Q: The target is a 2OG-Fe(II) oxygenase family protein from Alteromonadales: MNTKQCQAFIDLFNEDKSQVEINNKAAGNYSGETQYRDYLLNLSGAPELEQFIKEMMLNAMEEYKQLLDLPFSLGEVYEPFEIMKFKRSIDKFEVHFDSNGKAHPRSLAIIWYLNDVEEGGVLHMPSKLQPLTVKPKKGRMVIMPTDWTHYHYVTPATSGDRYSLITFINHT

The starting design is a 75-residue minibinder: QGLRKVAPYRYLSDSDVFVIDTPPATDPALNPNLSPEERAAGDAENDRAFEAMVAMLVERQGGDRERYRRLIFKR

Structure prediction before any mutation:
């Protein structure tokens, strides 16, 4: 995803605020509600936009499958695409994994970072054996398994707002 | 940071987290030296995406298409 495409999604979020929810939905699987974020509910009202994102997603998923030499289809069932905003210094995401509770069908998280964040907003997977951090970077895409072995948290974005585009692949 | 480079602009963790970065050379905002064909293809893809965004905003917000186009294109 290039600079112009990233900015267009951010502009969409900021222009279409009638569909934005202030919620802790991603924390709904964790009873301690200490994270807070806004996001646009979905993009399904624009089929050409959905098709554009889907093509990028499916191409990257095929690359991922081949890279891991997987003998199985990764599937094509996905949740509505959503734009997510973390308000500067306020919003964070406590430790969780994405396929718990009612979200148990989730197999993969697909994330596009829409802007650079110089300080904070970092995805942390605190494995003592294999610690991983992923910094927000404009145009960066992440494909991540969603099970408990991929538990993670997101630190507050202290230098500016953090925007991302997100979906999940579901088992069928 | 736990990522290893597996190809240009491609990174993989030991836990199978895959990271893809956009090559600056393919981004019209970051590479002024794109060929005319490469630039035209990128512009056409962006124009399609923008028109879809404008159409969705007009449908949801009751119809000021030119306001949304000016906002998006002023960048």
């Amino acid at each position: 995803m290039n600079t112009k495409q990233c900015q267009a999604f951010i502009d969409l979020f900021n222009e279409d605020k009638s569909q934005v929810e202030i919620n802790n939905k991603a924390a709904g699987n964790y009873s301690g509600e200490t994270q807070y974020r806004d996001y646009l509910l979905n993009l399904s009202g624009a089929p050409e936009l959905e098709q554009f994102i889907k093509e990028m997603m499916l191409n990257a998923m095929e690359e991922y499958k081949q890279l891991l030499d997987l003998p199985f289809s990764l599937g094509e069932v996905y949740e509505p695409f959503e734009i997510m905003k973390f308000k500067r210094s306020i919003d964070k995401f406590e430790v969780h994994f994405d396929s718990n509770g009612k979200a148990h069908p989730r197999s993969l998280a697909i994330i596009w970072y829409l802007n650079d964040v110089e300080e904070g907003g970092v995805l942390h997977m605190p494995s003592k054996l294999q610690p991983l951090t992923v910094k927000p970077k404009k145009g960066r895409m992440v494909i991540m398994p969603t099970d408990w072995t991929h538990y993670h948290y997101v630190t507050p974005a202290t230098s500016g707002d953090r925007y991302s585009l997100i979906t999940f692949i579901n088992h069928t | 940071q736990g990522l290893r480079k597996v190809a240009p602009y491609r990174y993989l963790s030991d836990s199978d987290v895959f990271v893809i970065d956009t090559p600056p050379a393919t981004d019209p905002a970051l590479n002024p030296n794109l060929s005319p064909e490469e630039r035209a293809a990128g512009d056409a893809e962006n124009d399609r995406a923008f028109e879809a965004m404008v159409a969705m905003l007009v449908e949801r917000q009751g119809g000021d298409r030119e306001r949304y186009r000016r906002l998006i294109f002023k960048r």

Where do they meet?

A: All structures and binding outcomes here are computed predictions, not measurements. The binder's third strand pairs with the target strand carrying M141 and I143, while its first helix lies against target helices around A8, L12 and F52. Each candidate makes swaps in the template, the best binder so far.

Q: Binder E45 hydrogen-bonds to target Q5 and touches F52; binder R60 salt-bridges target D16 and contacts Q19 and N42. True or false: with E45Q+R60E, the binder no longer binds as well as the template.

A: True, it is predicted to bind less well. The pose shifts, Q45 has no steady partner, and E60 sits near target E48. Trading a salt bridge for repulsion probably hurts, though the swaps are not separated.

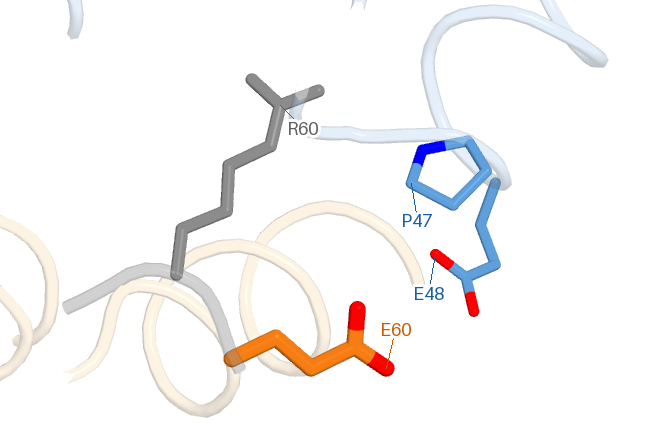
R60E near target P47 and E48, with the old binder overlaid on the new pose, the old side chain gray, the new one orange and target residues blue. Each close-up shows one of several predicted models, with close polar atoms joined by dashes; only those that persist from model to model count as bonds in the text.

Q: In the third strand, binder D21 salt-bridges target K137 and R140. Does the D21Y variant hold on more tightly?

A: Seemingly not; its predicted grip loosens sharply. No reliable pose emerges, but those two positive residues likely need a negative partner, which tyrosine cannot supply.

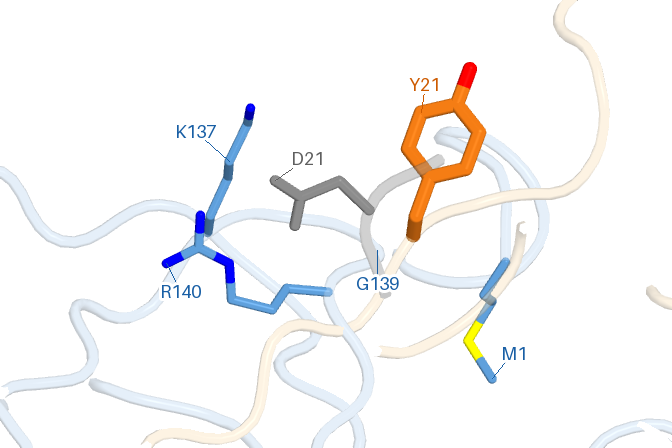
D21Y laid onto the earlier pose, beside target M1, K137, G139 and R140.

Q: Binder S13 touches target L132, and binder loop residue T22 hydrogen-bonds to the backbones of target M1 and G139. Is S13V+T22Q a stronger binder than the template?

A: No, it is modelled as weaker. V13 adds target M125, while Q22 keeps the M1 bond and touches target N2 but loses G139. Threonine's short reach may bridge the two backbones better, although contacts around position 13 also rearrange.

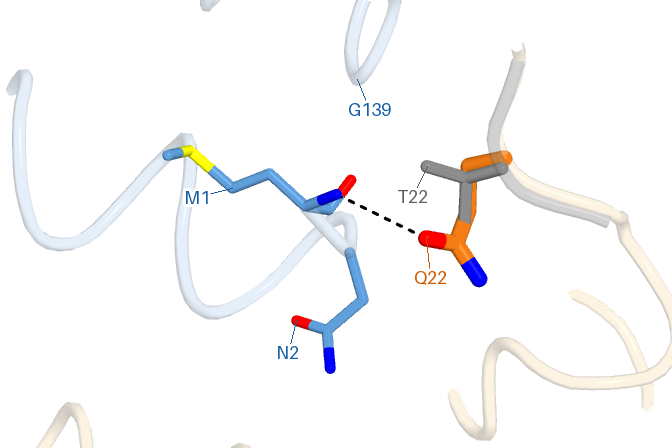
T22Q with target M1, N2 and G139.

Q: Binder F18 pairs backbones with target I143 and nestles against E63, Y64 and L67; binder A49 touches target F52. Does F18H+A49D bind more tightly than the template?

A: No; predicted binding is far weaker, with no dependable pose. Both swaps put polar groups against largely hydrophobic surfaces, so either could be responsible.

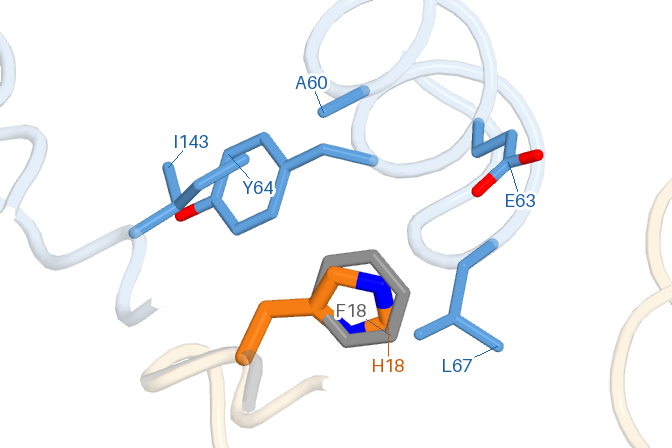
F18H with target A60, E63, Y64, L67 and I143.

Q: On the first helix, binder M53 lies against target A8, F9 and L49. True or false: M53F weakens binding.

A: True, by prediction. The phenylalanine only grazes target L49. A flexible methionine presumably fits between these helices where a rigid ring cannot.

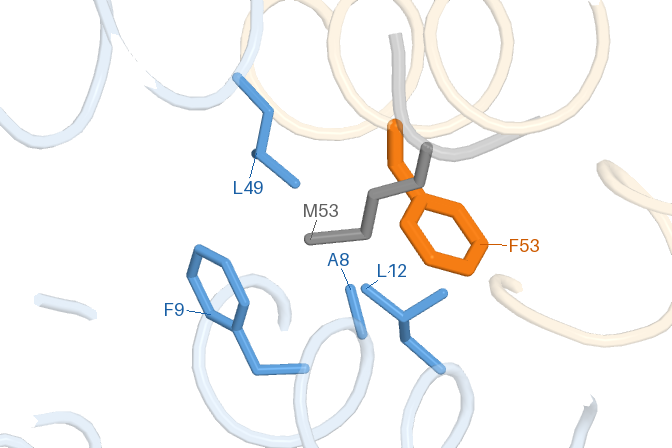
M53F with target A8, F9, L12 and L49.

Q: Binder V19, in the third strand, rests against target R140. Does V19D hold on more tightly?

A: Seemingly not; its computed grip is much looser, and its placement is uncertain. Despite the nearby arginine, this position seems to need a nonpolar side chain. Aspartate is costly to bury and forms strands poorly.

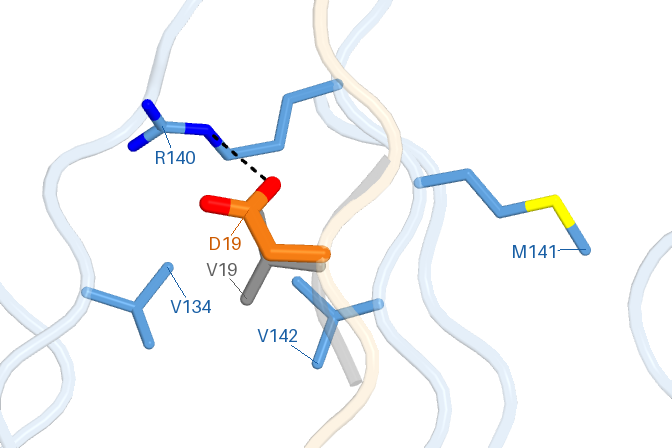
V19D with target V134, R140, M141 and V142.

Q: Binder loop residue S15 makes a backbone hydrogen bond with target H150. Is S15T a stronger binder?

A: No, it is predicted to be weaker. T15 keeps the bond and also leans on H150, while binder F50 loses target A8. These contacts do not clearly explain the decline.

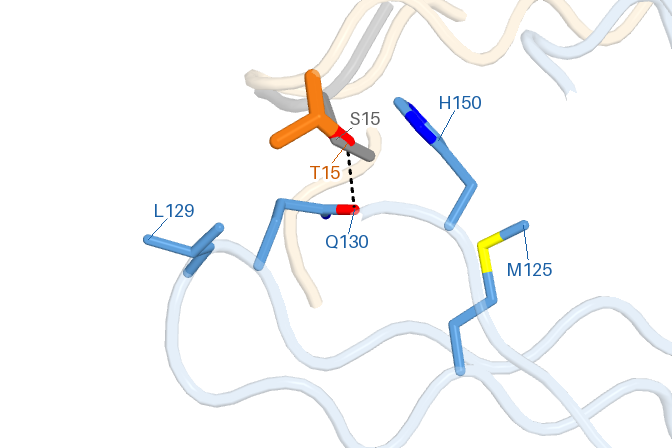
S15T with target M125, L129, Q130 and H150.

Q: Back to binder E45, which contacts target Q5 and F52. Does the E45P candidate bind more tightly?

A: No, modelled binding is essentially unchanged, so the template stays. The pose shifts, and binder P45 and D43 both meet target K4. The glutamate's contacts appear replaceable.

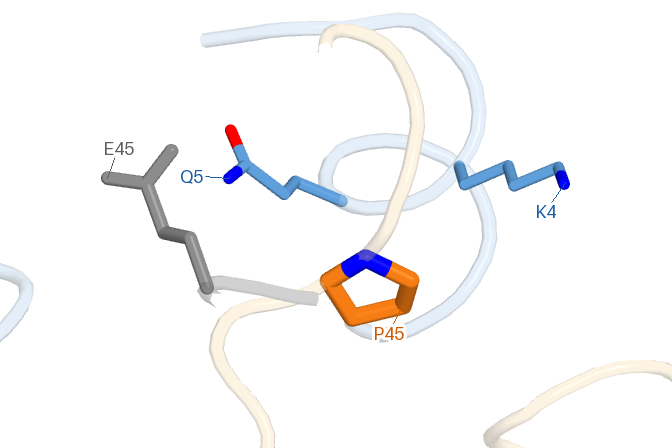
E45P near target K4 and Q5, with the old binder overlaid on the new pose.

Q: R75, at the binder's C-terminus, has no steady target contact. True or false: with R75H, the binder no longer binds as well.

A: False; it is predicted to bind far better and becomes the template. H75 rests on target Q7. Elsewhere, binder S15, R60 and Q61 gain hydrogen bonds to target Q130, S44 and K17, respectively. The benefit may come from better seating overall, since one terminal contact hardly explains so much.

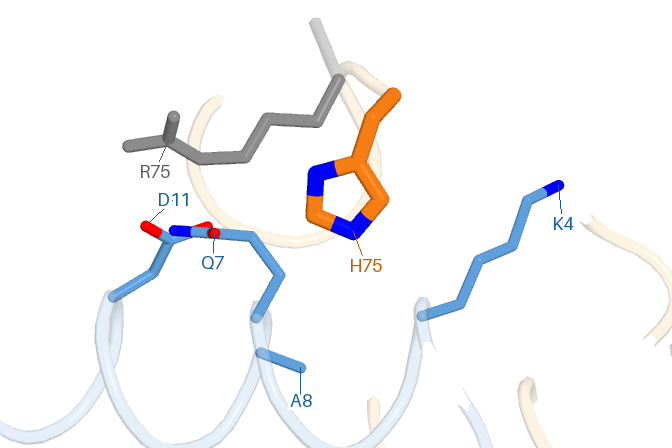
R75H with target K4, Q7, A8 and D11.

Q: In that new template, binder loop residue A29 touches target T3. Does A29D hold on more tightly?

A: Seemingly not; its predicted grip stays similar, and the swap is not kept. D29 retains T3 and salt-bridges target K4, but binder N46 loses its bond to target N2. The gain and loss may cancel.

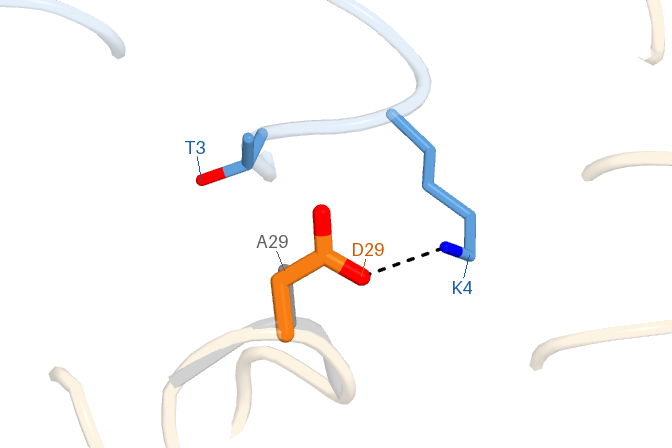
A29D with target T3 and K4.

Q: Binder D14, also in a loop, lies against target Q130. Is D14H a stronger binder than the template?

A: No, it is computed to be far weaker. H14 only brushes Q130, the pose shifts, and binder D27 loses its hold on target N2 and T3. New contacts from binder D47 and F50 apparently cannot compensate.

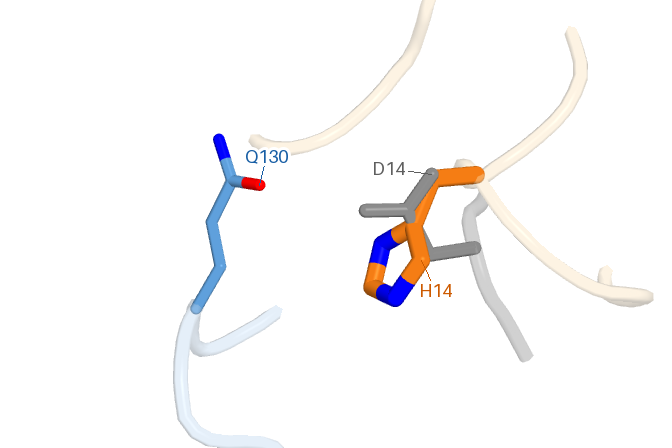
D14H with target Q130.

Q: Binder A49 touches target F52, and I72, on the binder's second helix, touches target D11. Does A49W+I72L bind more tightly?

A: No; predicted binding is much weaker. W49 reaches target Q5, F9, L49, F52, I53 and M56, but L72 only skims target A8 and D11. Binder R48 loses its salt bridge to target E55, and binder M53 loses target L12. Tryptophan may crowd its neighbors, or leucine may loosen the second helix.

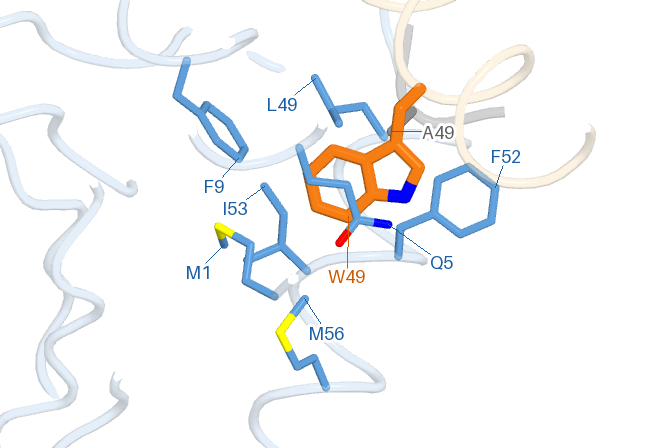
A49W with target Q5, F9, L49, F52, I53 and M56.

Q: In the template, binder R48 salt-bridges target E55, and binder L71 rests on target E15. True or false: R48T+L71F binds less well.

A: True, and the predicted loss is large. Neither new residue keeps a steady contact, the pose moves, and binder D27 again lets go of target N2 and T3. Both helices probably lose support, though neither swap can be singled out.

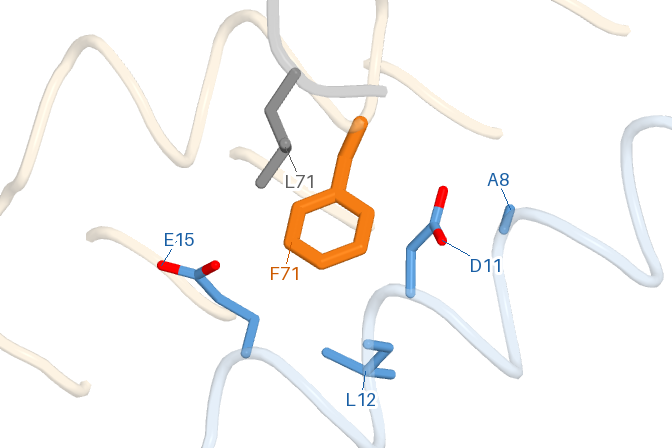
L71F near target A8, D11, L12 and E15, with the old binder overlaid on the new pose.

Q: Binder F18 sits among target E63, Y64, L67 and I143, and binder A29 on target T3. Does F18W+A29Y hold on more tightly?

A: Seemingly not; its modelled grip loosens. Both residues keep their partners, but binder I20 loses target A60, and binder S15 its bond to target Q130. The extra bulk may displace neighbors without adding partners of its own.

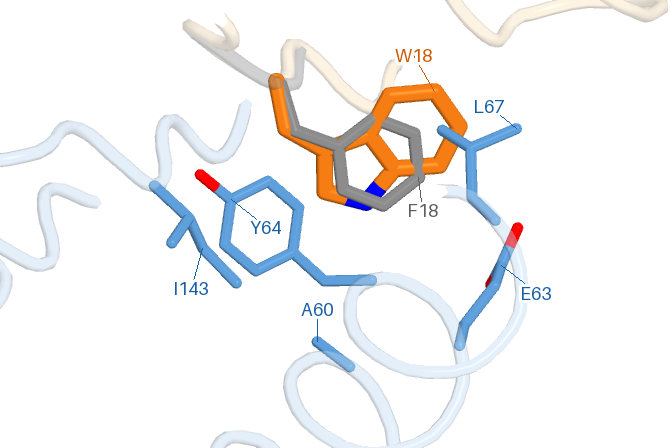
F18W with target A60, E63, Y64, L67 and I143.

Q: On the first helix, binder Q61 hydrogen-bonds to the backbones of target E15 and K17. Is Q61H a stronger binder?

A: No, it is expected to be far weaker. H61 bonds to target D16 instead, while binder V19 and Y68 lose target V134 and E15, respectively. Glutamine's flexible amide likely spans those backbone groups in a way the ring cannot.

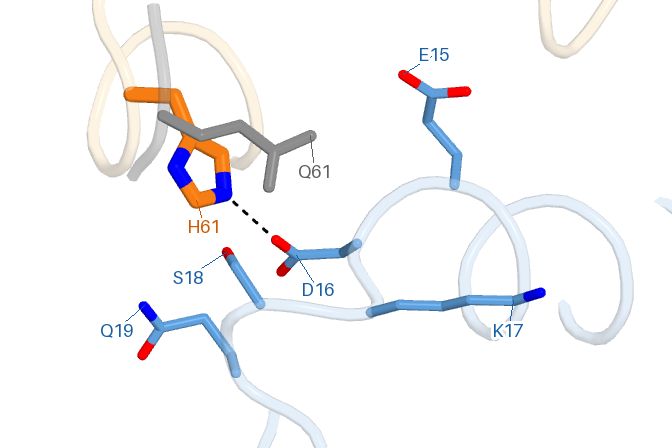
Q61H with target E15, D16, K17, S18 and Q19.

Q: Binder V19 touches target V134 and R140, and binder A49 touches target F52. Does V19I+A49L bind more tightly than the template?

A: Yes, it is predicted to bind more tightly, and both swaps are kept. I19 has the same partners as valine, while binder L49 reaches target Q5 and F9 as well as F52. Binder R48 also gains F52, though binder Q1 and S13 lose contacts. Leucine plausibly fills space that alanine leaves open without tryptophan's bulk, but the credit belongs to the pair.

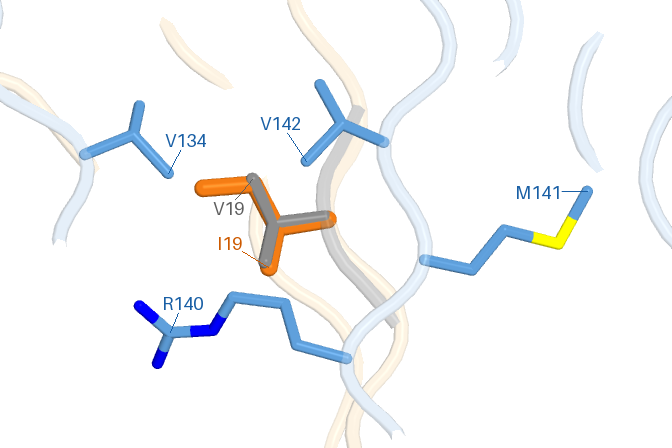
V19I with target V134, R140, M141 and V142.

Q: Which design is best overall?

A: The one carrying V19I+A49L+R75H, predicted to bind far better than the start, with a confidently modelled interface: QGLRKVAPYRYLSDSDVFIIDTPPATDPALNPNLSPEERAAGDAENDRLFEAMVAMLVERQGGDRERYRRLIFKH

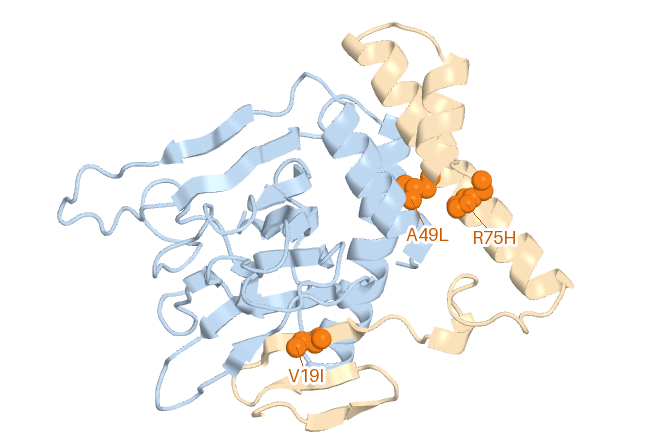
The final complex, with the target pale blue, the binder pale orange and the side chains of V19I, A49L and R75H as orange spheres.

Q: What does this target want from a binder?

A: The predictions favor a nonpolar binder strand, V17 through I20, paired with the target's strand, followed by a negative D21 facing target K137 and R140. Phenylalanine suits position 18, and a branched hydrophobic residue suits 19.

On the binder's first helix, they favor medium-sized hydrophobic residues, L49 and a flexible M53, against the target's F9 patch. Polar anchors flank these: binder R48 and R60 for target E55 and D16, and binder Q61 for the target backbone. In the binder's loops, they favor histidine at 75 and keeping D14, S15 and T22, while positions 29 and 45 tolerate some change.

They disfavor charge in the hydrophobic stretches, an acid at binder position 60, and losing the acid at 21. Larger aromatic rings also call for caution: every candidate that introduces phenylalanine, tyrosine or tryptophan has weaker predicted binding, even when the ring touches more of the target.